Mutating an antibody against an Enterobacterales prophage protein

The target was a prophage protein from Enterobacterales, and the sequence used may represent just one domain of it.

Target sequence: MDKLTPCEVADVLFNLSRMLEVAQMLICDPEGEDIGYELLGFAQQRAAKAANNIEGVNYARTAA

The site was largely helical. It combined hydrophobic residues (F14, M19, V22, M25, L26, I35, L39 and F42) with polar and charged ones, including D11, N15, R18, E21, D29 and R46. The binder was an antibody Fv, made of the variable domains of a heavy chain (HC) and a light chain (LC).

Starting design: VH: DVQLQESGPGLVKPSQSLSLTCSVTGYSDDILYLWSWIRQFPGNKLEWMGYILGDRWTKFNPSLKSRFSITRDTSKNQFFLKLNSVTTEDTATYYCTRMEVDLMAIAFWGQGTSVTVSS VL: DIQLTQTTSSLSASLGDRVTISCRASQDADRSLNWYQQKPDGTVKLLIYYTSRLHSGVPSRFTASGSGRDYSLAISNLEQEDIATYFCQQDYKLLLTFGGGTKLEIK

The predicted pose of the binder on its target:
């Protein structure tokens, strides 16, 4: 799997923000609640996949 | 590849109901898409009519005053427009579209089908 | 609802020109503003979403910007295939409205 560039990370964050907005509106609608939670699940999966594939990210901690 | 194709009558008499079908080719089983109808009046004005998510959650343009409904048959990969009590003001080109939830933009448009409401 | 106004309904330009098409919202659209191209045959394509993001496959000579109520689409190095009508559209609160369109002709 190819690593995500910073621009691709920004796109993923944008995509997530749009999905979350729609999910919030669905959850507040009795007819849309179950689909809203399903959409949240897709957003969660996409976020987790992206977090594991970010190009050039190294967690740097101060050495002891 | 996703393609959308409208089908239905090109001529409808006033006071009757307009029914259109959108046939979708390609893979589209998830809930990342809002399936919508948009119409374009003579003079180029575009109007969003409504959309459906999955097969049961809908939102409509308030201007249609409950005359409009949309349904979807996921097994046939089709969704449908019904517009009741039409008048000559409903004469337009009707587009079926797919709106990408993760963009909140309409990335796929059908070719459009012309509908005339006339006696 | 947010109403969108494209004050220029038609404009003419020459090949190679740069043109700018404006769209003004009746209230803050919160950058939820998209642009579409409709060719003379009726074919519609997404160009720009969320103010300035270029859709896949759209030439980089298309750019866009804006905030609040004021948005614009710019086309550089005009080509013959750019003959079309351009519409802005907003999706704030999941209610969609379109601008009246701006028809571009190449003279």
């Amino acid at each position: 799997m190819d690593k995500l560039t910073p621009c691709e990370v920004a796109d993923v964050l944008f995509n997530l923000s749009r999905m979350l907005e729609v999910a919030q509106m669905l959850i507040c609608d009795p007819e849309g609640e179950d689909i809203g939670y399903e959409l949240l699940g897709f957003a969660q999966q996409r976020a987790a996949k992206a977090a594991n594939n970010i190009e050039g990210v190294n967690y740097a901690r101060t050495a002891a | 590849d996703v393609q959308l194709q409208e089908s239905g009558p090109g001529l409808v008499k006033p006071s009757q109901s307009l029914s259109l079908t959108c046939s979708v080719t390609g893979y589209s089983d998830d809930i990342l898409y809002l399936w919508s109808w948009i119409r374009q009046f003579p003079g180029n004005k575009l109007e969003w009519m409504g959309y459906i998510l999955g097969d049961r959650w809908t939102k409509f343009n308030p201007s249609l005053k409950s005359r409009f409904s949309i349904t979807r048959d996921t097994s046939k990969n089709q969704f449908f427009l019904k517009l009741n009590s039409v008048t000559t003001e409903d004469t337009a080109t009707y587009y079926c579209t797919r709106m990408e939830v993760d963009l909140m933009a309409i990335a796929f448009w059908g070719q459009g089908t012309s509908v005339t409401v006339s006696s | 609802d947010i109403q969108l106004t494209q004050t220029t309904s038609s404009l003419s330009a020459s090949l190679g020109d740069r043109v700018t098409i404006s769209c003004r919202a009746s209230q803050d659209a919160d950058r939820s503003l998209n642009w579409y191209q409709q060719k003379p045959d009726g074919t519609v394509k997404l160009l720009i979403y969320y103010t300035s993001r270029l859709h896949s496959g759209v030439p980089s000579r298309f750019t866009a910007s804006g905030s609040g109520r004021d948005y614009s689409l710019a086309i550089s190095n005009l080509e013959q295939e750019d003959i079309a009508t351009y519409f802005c559209q907003q999706d704030y609160k999941l209610l969609l409205t379109f601008g009246g369109g701006t028809k571009l002709e190449i003279k």

Antibody residues carry an HC or LC label, and unlabelled residues belong to the target. Numbering is sequential along each chain. All the structures and effects described here were computed, with outcomes judged at the predicted interface, and none was measured. Each trial mutated the working design, meaning the best design so far.

Trial 1, HC V101G + HC D102G + LC Y50V, was predicted to destabilize the complex severely. HC V101 had rested against M19, V22 and L39, HC D102 had formed a salt bridge with R46, and LC Y50 had lain against F14 and R18. The variant could not be placed reliably, so its contacts are unknown. Smaller side chains and a floppier loop may both have contributed.

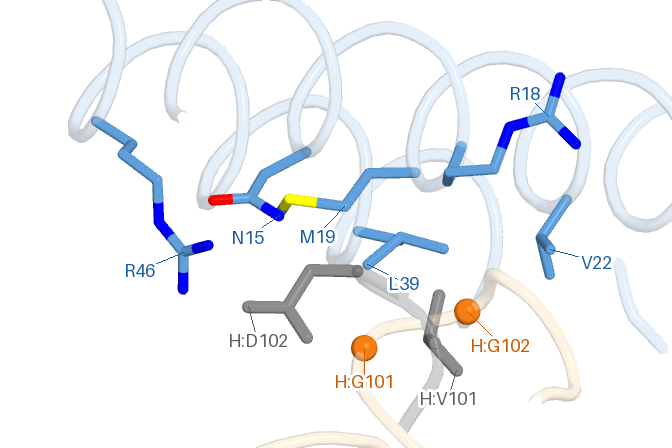
HC V101G + HC D102G laid onto the earlier pose near N15, M19, V22, L39 and R46, with old side chains gray, new ones orange and target residues blue. Each close-up shows one of several predicted models, with close polar atoms joined by dashes; some don't hold up in repeat predictions, and the text doesn't count them.

When trial 2 introduced HC I31K + HC V101Q + LC L94Y, predicted binding was greatly weakened. HC K31 kept F42 but gave up I35, E38 and L39, which HC L32 picked up. LC Y94 still met M25. HC Q101 only grazed M19 and L39, suggesting that a polar amide was a poor substitute for valine on this hydrophobic patch. HC D102 also lost its backbone hydrogen bond to N15.

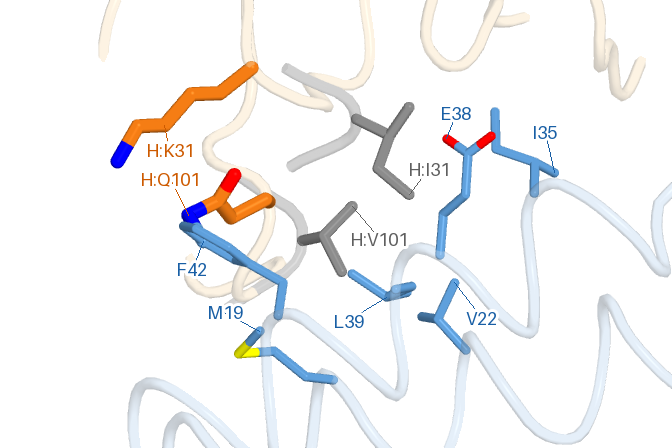
HC I31K + HC V101Q beside M19, V22, I35, E38, L39 and F42.

In trial 3, HC D55K + HC L103I moved modelled binding upward. HC 55 had no lasting target contact before or after. HC L103 had merely brushed F14, N15 and R18, whereas isoleucine settled against the F14 ring. That closer fit may have helped, though the charge reversal at HC 55 could also have mattered. HC I31 lost touch with I35. Both mutations entered the working design.

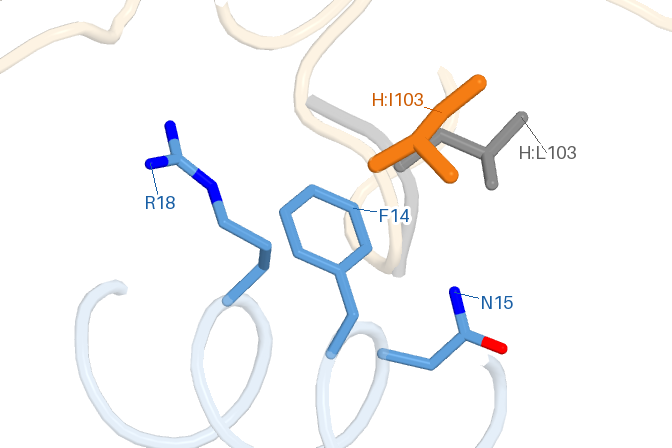
HC L103I beside F14, N15 and R18.

The trial 4 variant, HC L32E + HC W57Y + HC D102G, was predicted to bind about as strongly as the working design and was not kept. Glycine at HC 102 retained the backbone hydrogen bond to N15 but lost the salt bridge to R46. HC E32 formed its own bridge to R46, perhaps compensating. HC Y57 preserved the tryptophan's contacts and added I35, while HC I103 slipped off F14.

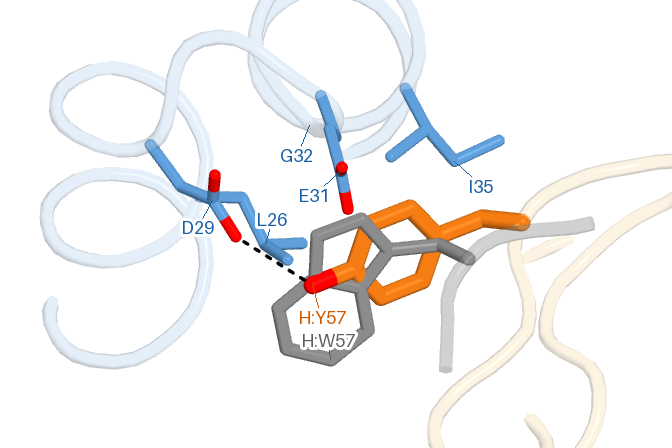
HC W57Y among L26, D29, E31, G32 and I35.

Introduced in trial 5, HC I31K + HC R56K + HC M104D was neutral for computed binding and was set aside. HC K31 exchanged hydrophobic packing for a place near the similarly charged R46. HC K56 lacked the arginine's salt bridge to D34, and HC D104 kept R18 but lost V22. Although HC L32 gained I35, the contacts do not explain why these losses cost so little.

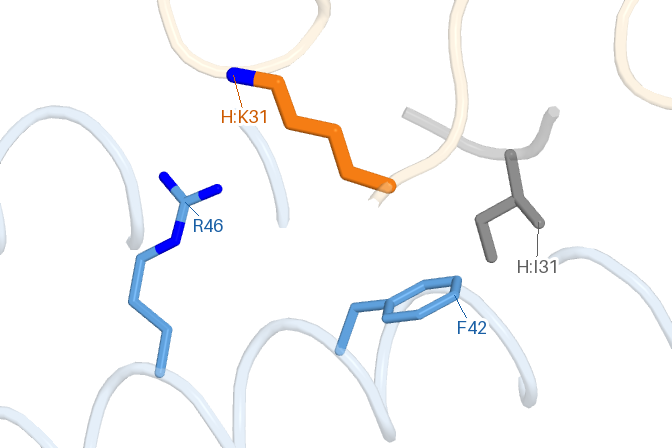
HC I31K near F42 and R46, with the old binder laid onto the new pose.

For trial 6, HC V101W + LC S32D + LC R53V, the predicted outcome was a large loss of binding. No trustworthy pose emerged. Tryptophan may have been too bulky for the valine's place against M19, V22 and L39. Valine at LC 53 could not reproduce the arginine's salt bridge to D11, and the LC serine that had hydrogen-bonded to R18 was replaced as well.

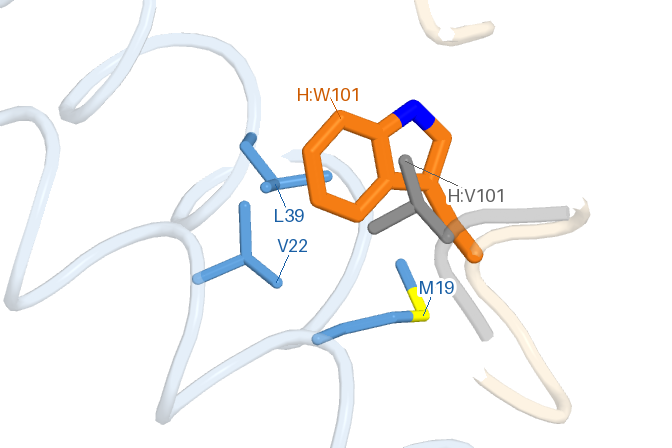
HC V101W laid onto the earlier pose, beside M19, V22 and L39.

Trial 7, HC W57Y + HC D102A + HC M104I, was predicted to stabilize the complex and became the working design. HC Y57 kept the contacts with L26, E31 and G32, and now pressed against D29 as well as hydrogen-bonding to it. HC A102 held on to N15 and M19 without the R46 salt bridge, while HC I104 covered R18 and V22 as methionine had. More compact side chains may have fitted better, but no single mutation can take the credit.

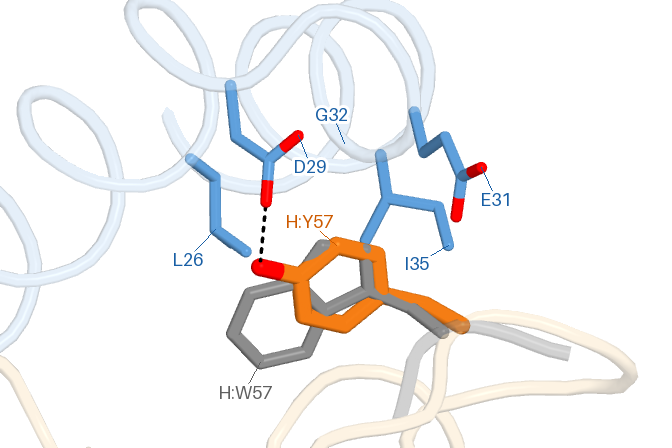
HC W57Y with L26, D29, E31, G32 and I35.

With HC I31K + HC Y57S + LC Y49I in trial 8, predicted binding was much weaker, and the variant's position on the target was uncertain. HC I31 had touched I35, E38 and F42, HC Y57 had sat against the region around D29, and LC Y49 had met F14. Since HC I31K was tolerated in trial 5, the lost aromatic rings seem the likelier cause.

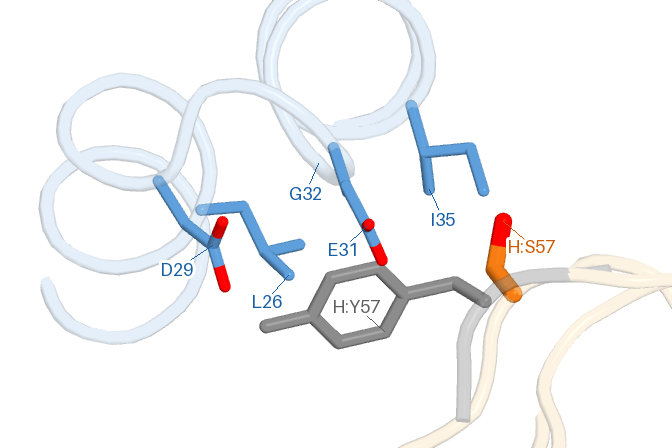
HC Y57S laid onto the earlier pose, near L26, D29, E31 and G32.

After HC I31V + HC I104Q + LC L94I in trial 9, modelled binding moved neither up nor down, and the working design stood. HC V31 and LC I94 reproduced their predecessors' contacts. HC Q104 stayed against R18 and V22 and added hydrogen bonds to R18 and E21. Such bonds may only repay the cost of stripping water from a polar group.

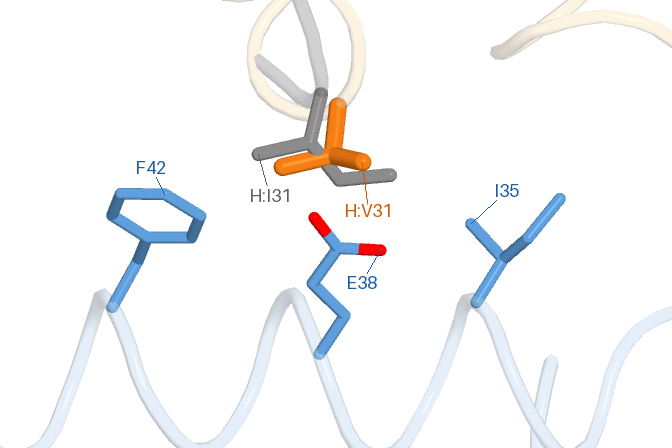
HC I31V beside I35, E38 and F42.

The trial 10 variant, HC M99L + HC V101I + LC D30R, was predicted to bind more strongly than the working design and replaced it. HC I101 brought an extra carbon to the same M19, V22 and L39 patch. LC R30 formed a salt bridge to E21 where aspartate had made no stable contact, and LC D91 gained a bridge to R18. HC 99 had no steady partner either way. Fuller packing and complementary charges plausibly both helped.

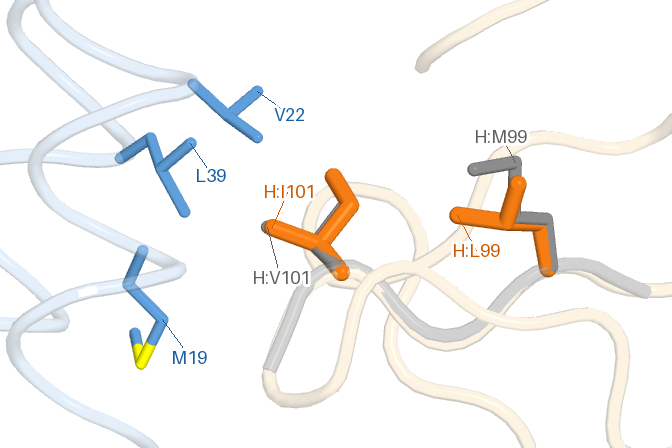
HC M99L + HC V101I with M19, V22 and L39.

In trial 11, HC D29N + HC L32E + HC Y33H was a neutral change for predicted binding and was not adopted. HC 29 and HC 33 had no consistent target contact in either form. HC E32 kept the leucine's contact with F42 and added a salt bridge to R46, suggesting that pairing with this arginine offered little net benefit.

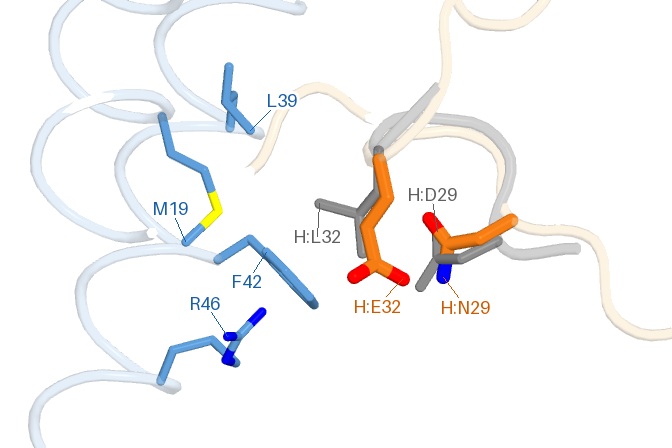
HC D29N + HC L32E with M19, L39, F42 and R46.

The computed outcome of trial 12, LC R31N + LC S32N, was essentially no change, so the working design stayed. LC 31 still made no regular contact, and LC N32 hydrogen-bonded to R18 as serine had. LC K93 gained M25, but HC A102 lost M19, and the salt bridges to E21 and R18 disappeared. Those bridges may therefore have been dispensable.

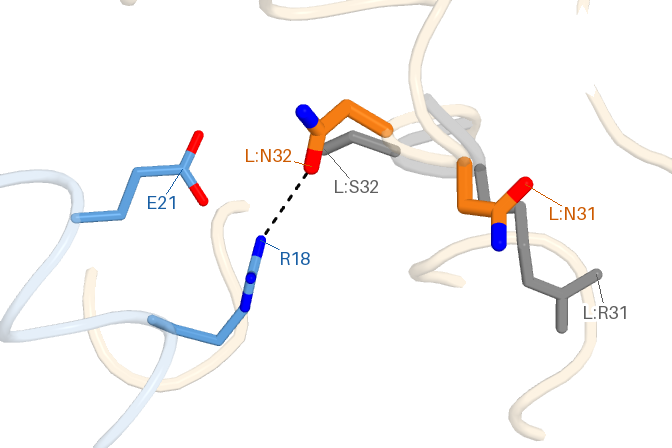
LC R31N + LC S32N with R18 and E21.

Trial 13, HC A102F + HC I103E + LC R53W, strongly destabilized the modelled complex. HC F102 kept the alanine's contacts and reached R46, but HC E103 only skimmed F14, where isoleucine had sat firmly. LC W53 stayed on F14 without the salt bridge to D11, and HC K59 lost a bridge to D29. A carboxylate beside a hydrophobic ring and the broken charge pairs are plausible causes.

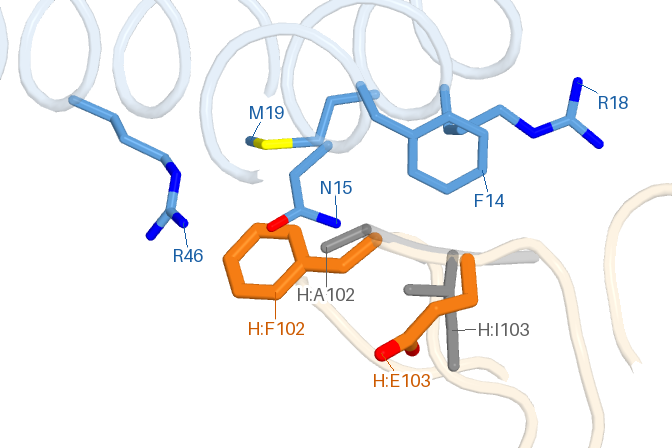
HC A102F + HC I103E beside F14, N15, R18, M19 and R46.

When trial 14 introduced HC A102D + HC I104L, predicted binding was left about the same, and neither mutation was kept. Aspartate restored the R46 salt bridge, and leucine matched isoleucine's contacts with R18 and V22. Meanwhile, LC S32 and LC D91 lost their polar links to R18. These changes may have cancelled out, or each may have been minor.

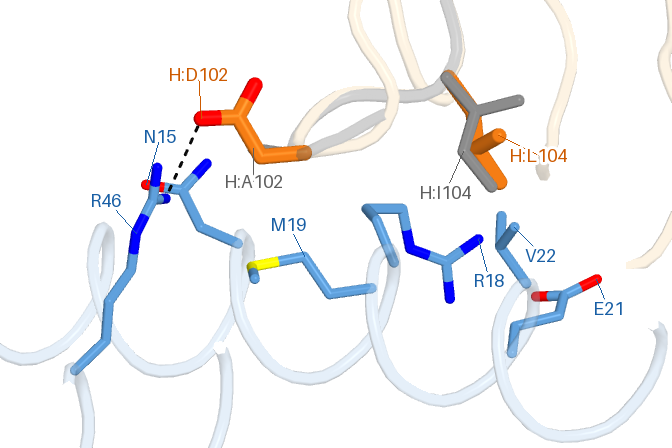
HC A102D + HC I104L beside N15, R18, M19, V22 and R46.

In trial 15, HC D29W + HC I103Y + LC R53W sent computed binding sharply downward. HC 29 still had no steady partner, HC Y103 met F14 as isoleucine had, and HC A102 lost M19. LC W53 again kept F14 but could not pair with D11. That loss, shared with trial 13, points toward the salt bridge, although crowding by the new rings is also possible.

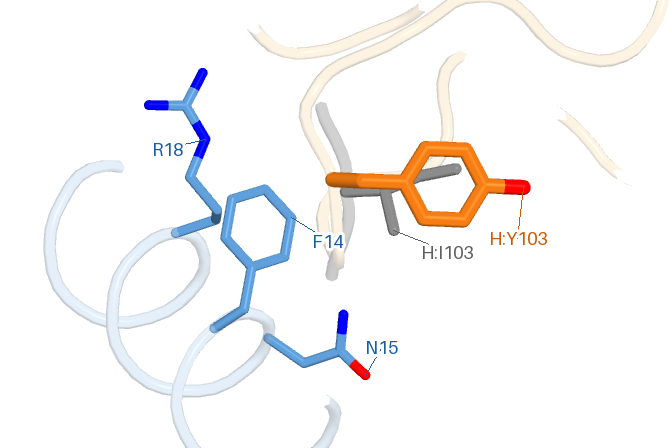
HC I103Y beside F14, N15 and R18.

The trial 16 variant, HC L32K + HC L53D + HC I101L, was expected to bind far less strongly than the working design. HC K32 remained on F42, but HC D53 lost L26 and put a charge against the hydrophobic I35. HC L101 kept L39 while leaving M19 and V22 for I35, hinting that side-chain branching mattered here. HC I31 also lost L39 and F42, and HC Y57 lost its hydrogen bond to D29.

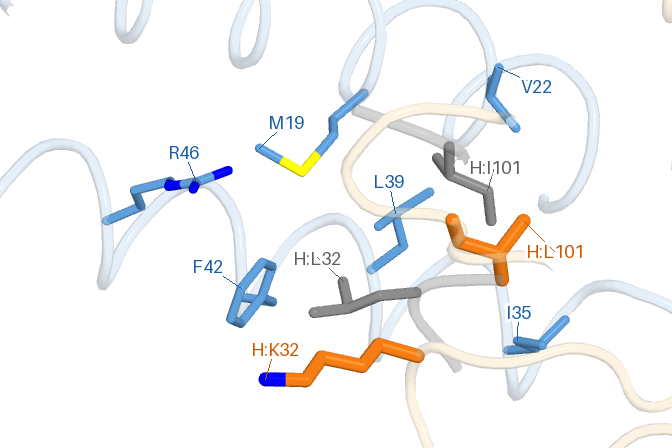
HC L32K + HC I101L among M19, V22, I35, L39, F42 and R46.

Introduced in trial 17, HC Y57D + HC A102E + LC Y50K was a major setback for predicted binding, with no dependable pose to inspect. Judging from the earlier structure, HC D57 would put an acid where tyrosine had met the acidic D29 and E31. LC K50 would put a positive charge where a ring had met F14 and R18. Repulsion and lost packing are reasonable guesses, while the effect of HC E102 is unclear.

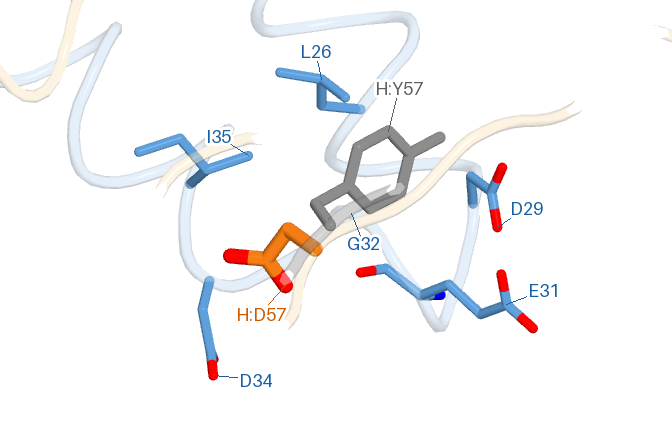
HC Y57D laid onto the earlier pose, near L26, D29, E31 and D34.

For trial 18, HC I104Y + LC Y49I + LC R53Y, the modelled outcome was a large loss of binding. HC Y104 still touched R18 and V22, and both new LC residues still touched F14. The evident casualty was the salt bridge from LC 53 to D11, though a poorer fit at the other positions cannot be excluded.

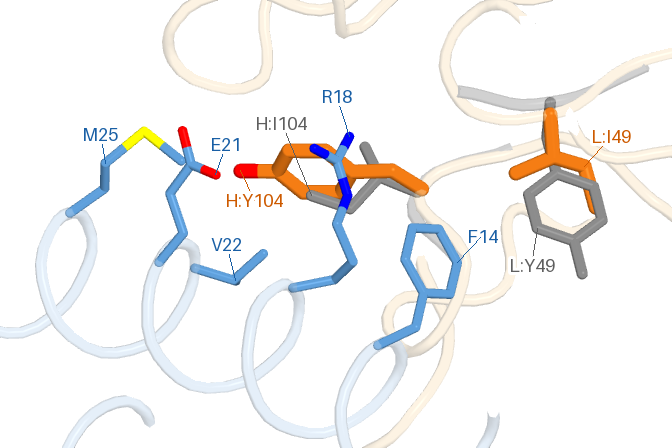
HC I104Y + LC Y49I with F14, R18, E21, V22 and M25.

The best design overall came from trial 10. It carried HC D55K + HC L103I from trial 3, HC W57Y + HC D102A + HC M104I from trial 7, and its own HC M99L + HC V101I + LC D30R. It was predicted to bind far better than the starting design, with a confidently modelled interface.

Final design: VH: DVQLQESGPGLVKPSQSLSLTCSVTGYSDDILYLWSWIRQFPGNKLEWMGYILGKRYTKFNPSLKSRFSITRDTSKNQFFLKLNSVTTEDTATYYCTRLEIAIIAIAFWGQGTSVTVSS VL: DIQLTQTTSSLSASLGDRVTISCRASQDARRSLNWYQQKPDGTVKLLIYYTSRLHSGVPSRFTASGSGRDYSLAISNLEQEDIATYFCQQDYKLLLTFGGGTKLEIK

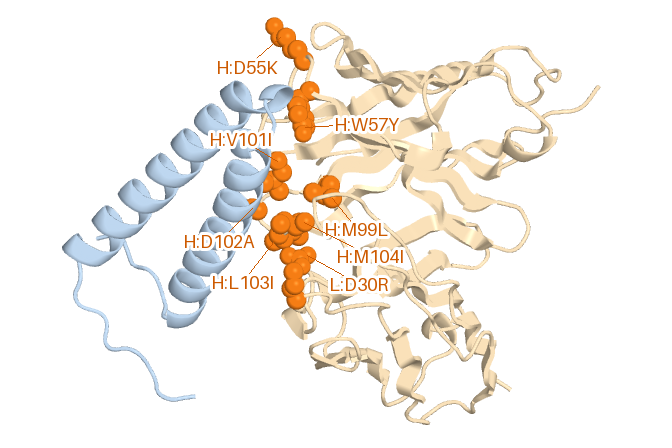
The whole final complex, with the target pale blue, the antibody pale orange and side chains that differ from the start as orange spheres.

Because the mutations came in groups, the lessons for single positions are inferences. The predictions favor a compact hydrophobic center in the third HC binding loop, with isoleucine or valine at HC 101 against M19, V22 and L39, and isoleucine at HC 103 against F14. HC 102 can be small, since its backbone supplies the hydrogen bond to N15. HC 104 suits isoleucine against R18 and V22 but also tolerated leucine and glutamine.

Around that center, the predictions favor tyrosine at HC 57 by D29, tyrosines at LC 49 and LC 50 against F14, and leucine at HC 53 against L26 and I35. They also favor arginine at LC 53, which both lies on F14 and pairs with D11. Every variant that replaced it fared much worse, whereas salt bridges to R46 and E21 appeared optional.

The predictions argue against glycine, glutamine, tryptophan or even leucine at HC 101, acids at HC 53 or HC 103, and removal of the aromatic rings at HC 57, LC 49 or LC 50. They favor a close fit to the target's hydrophobic surface, with a positive charge held beside D11.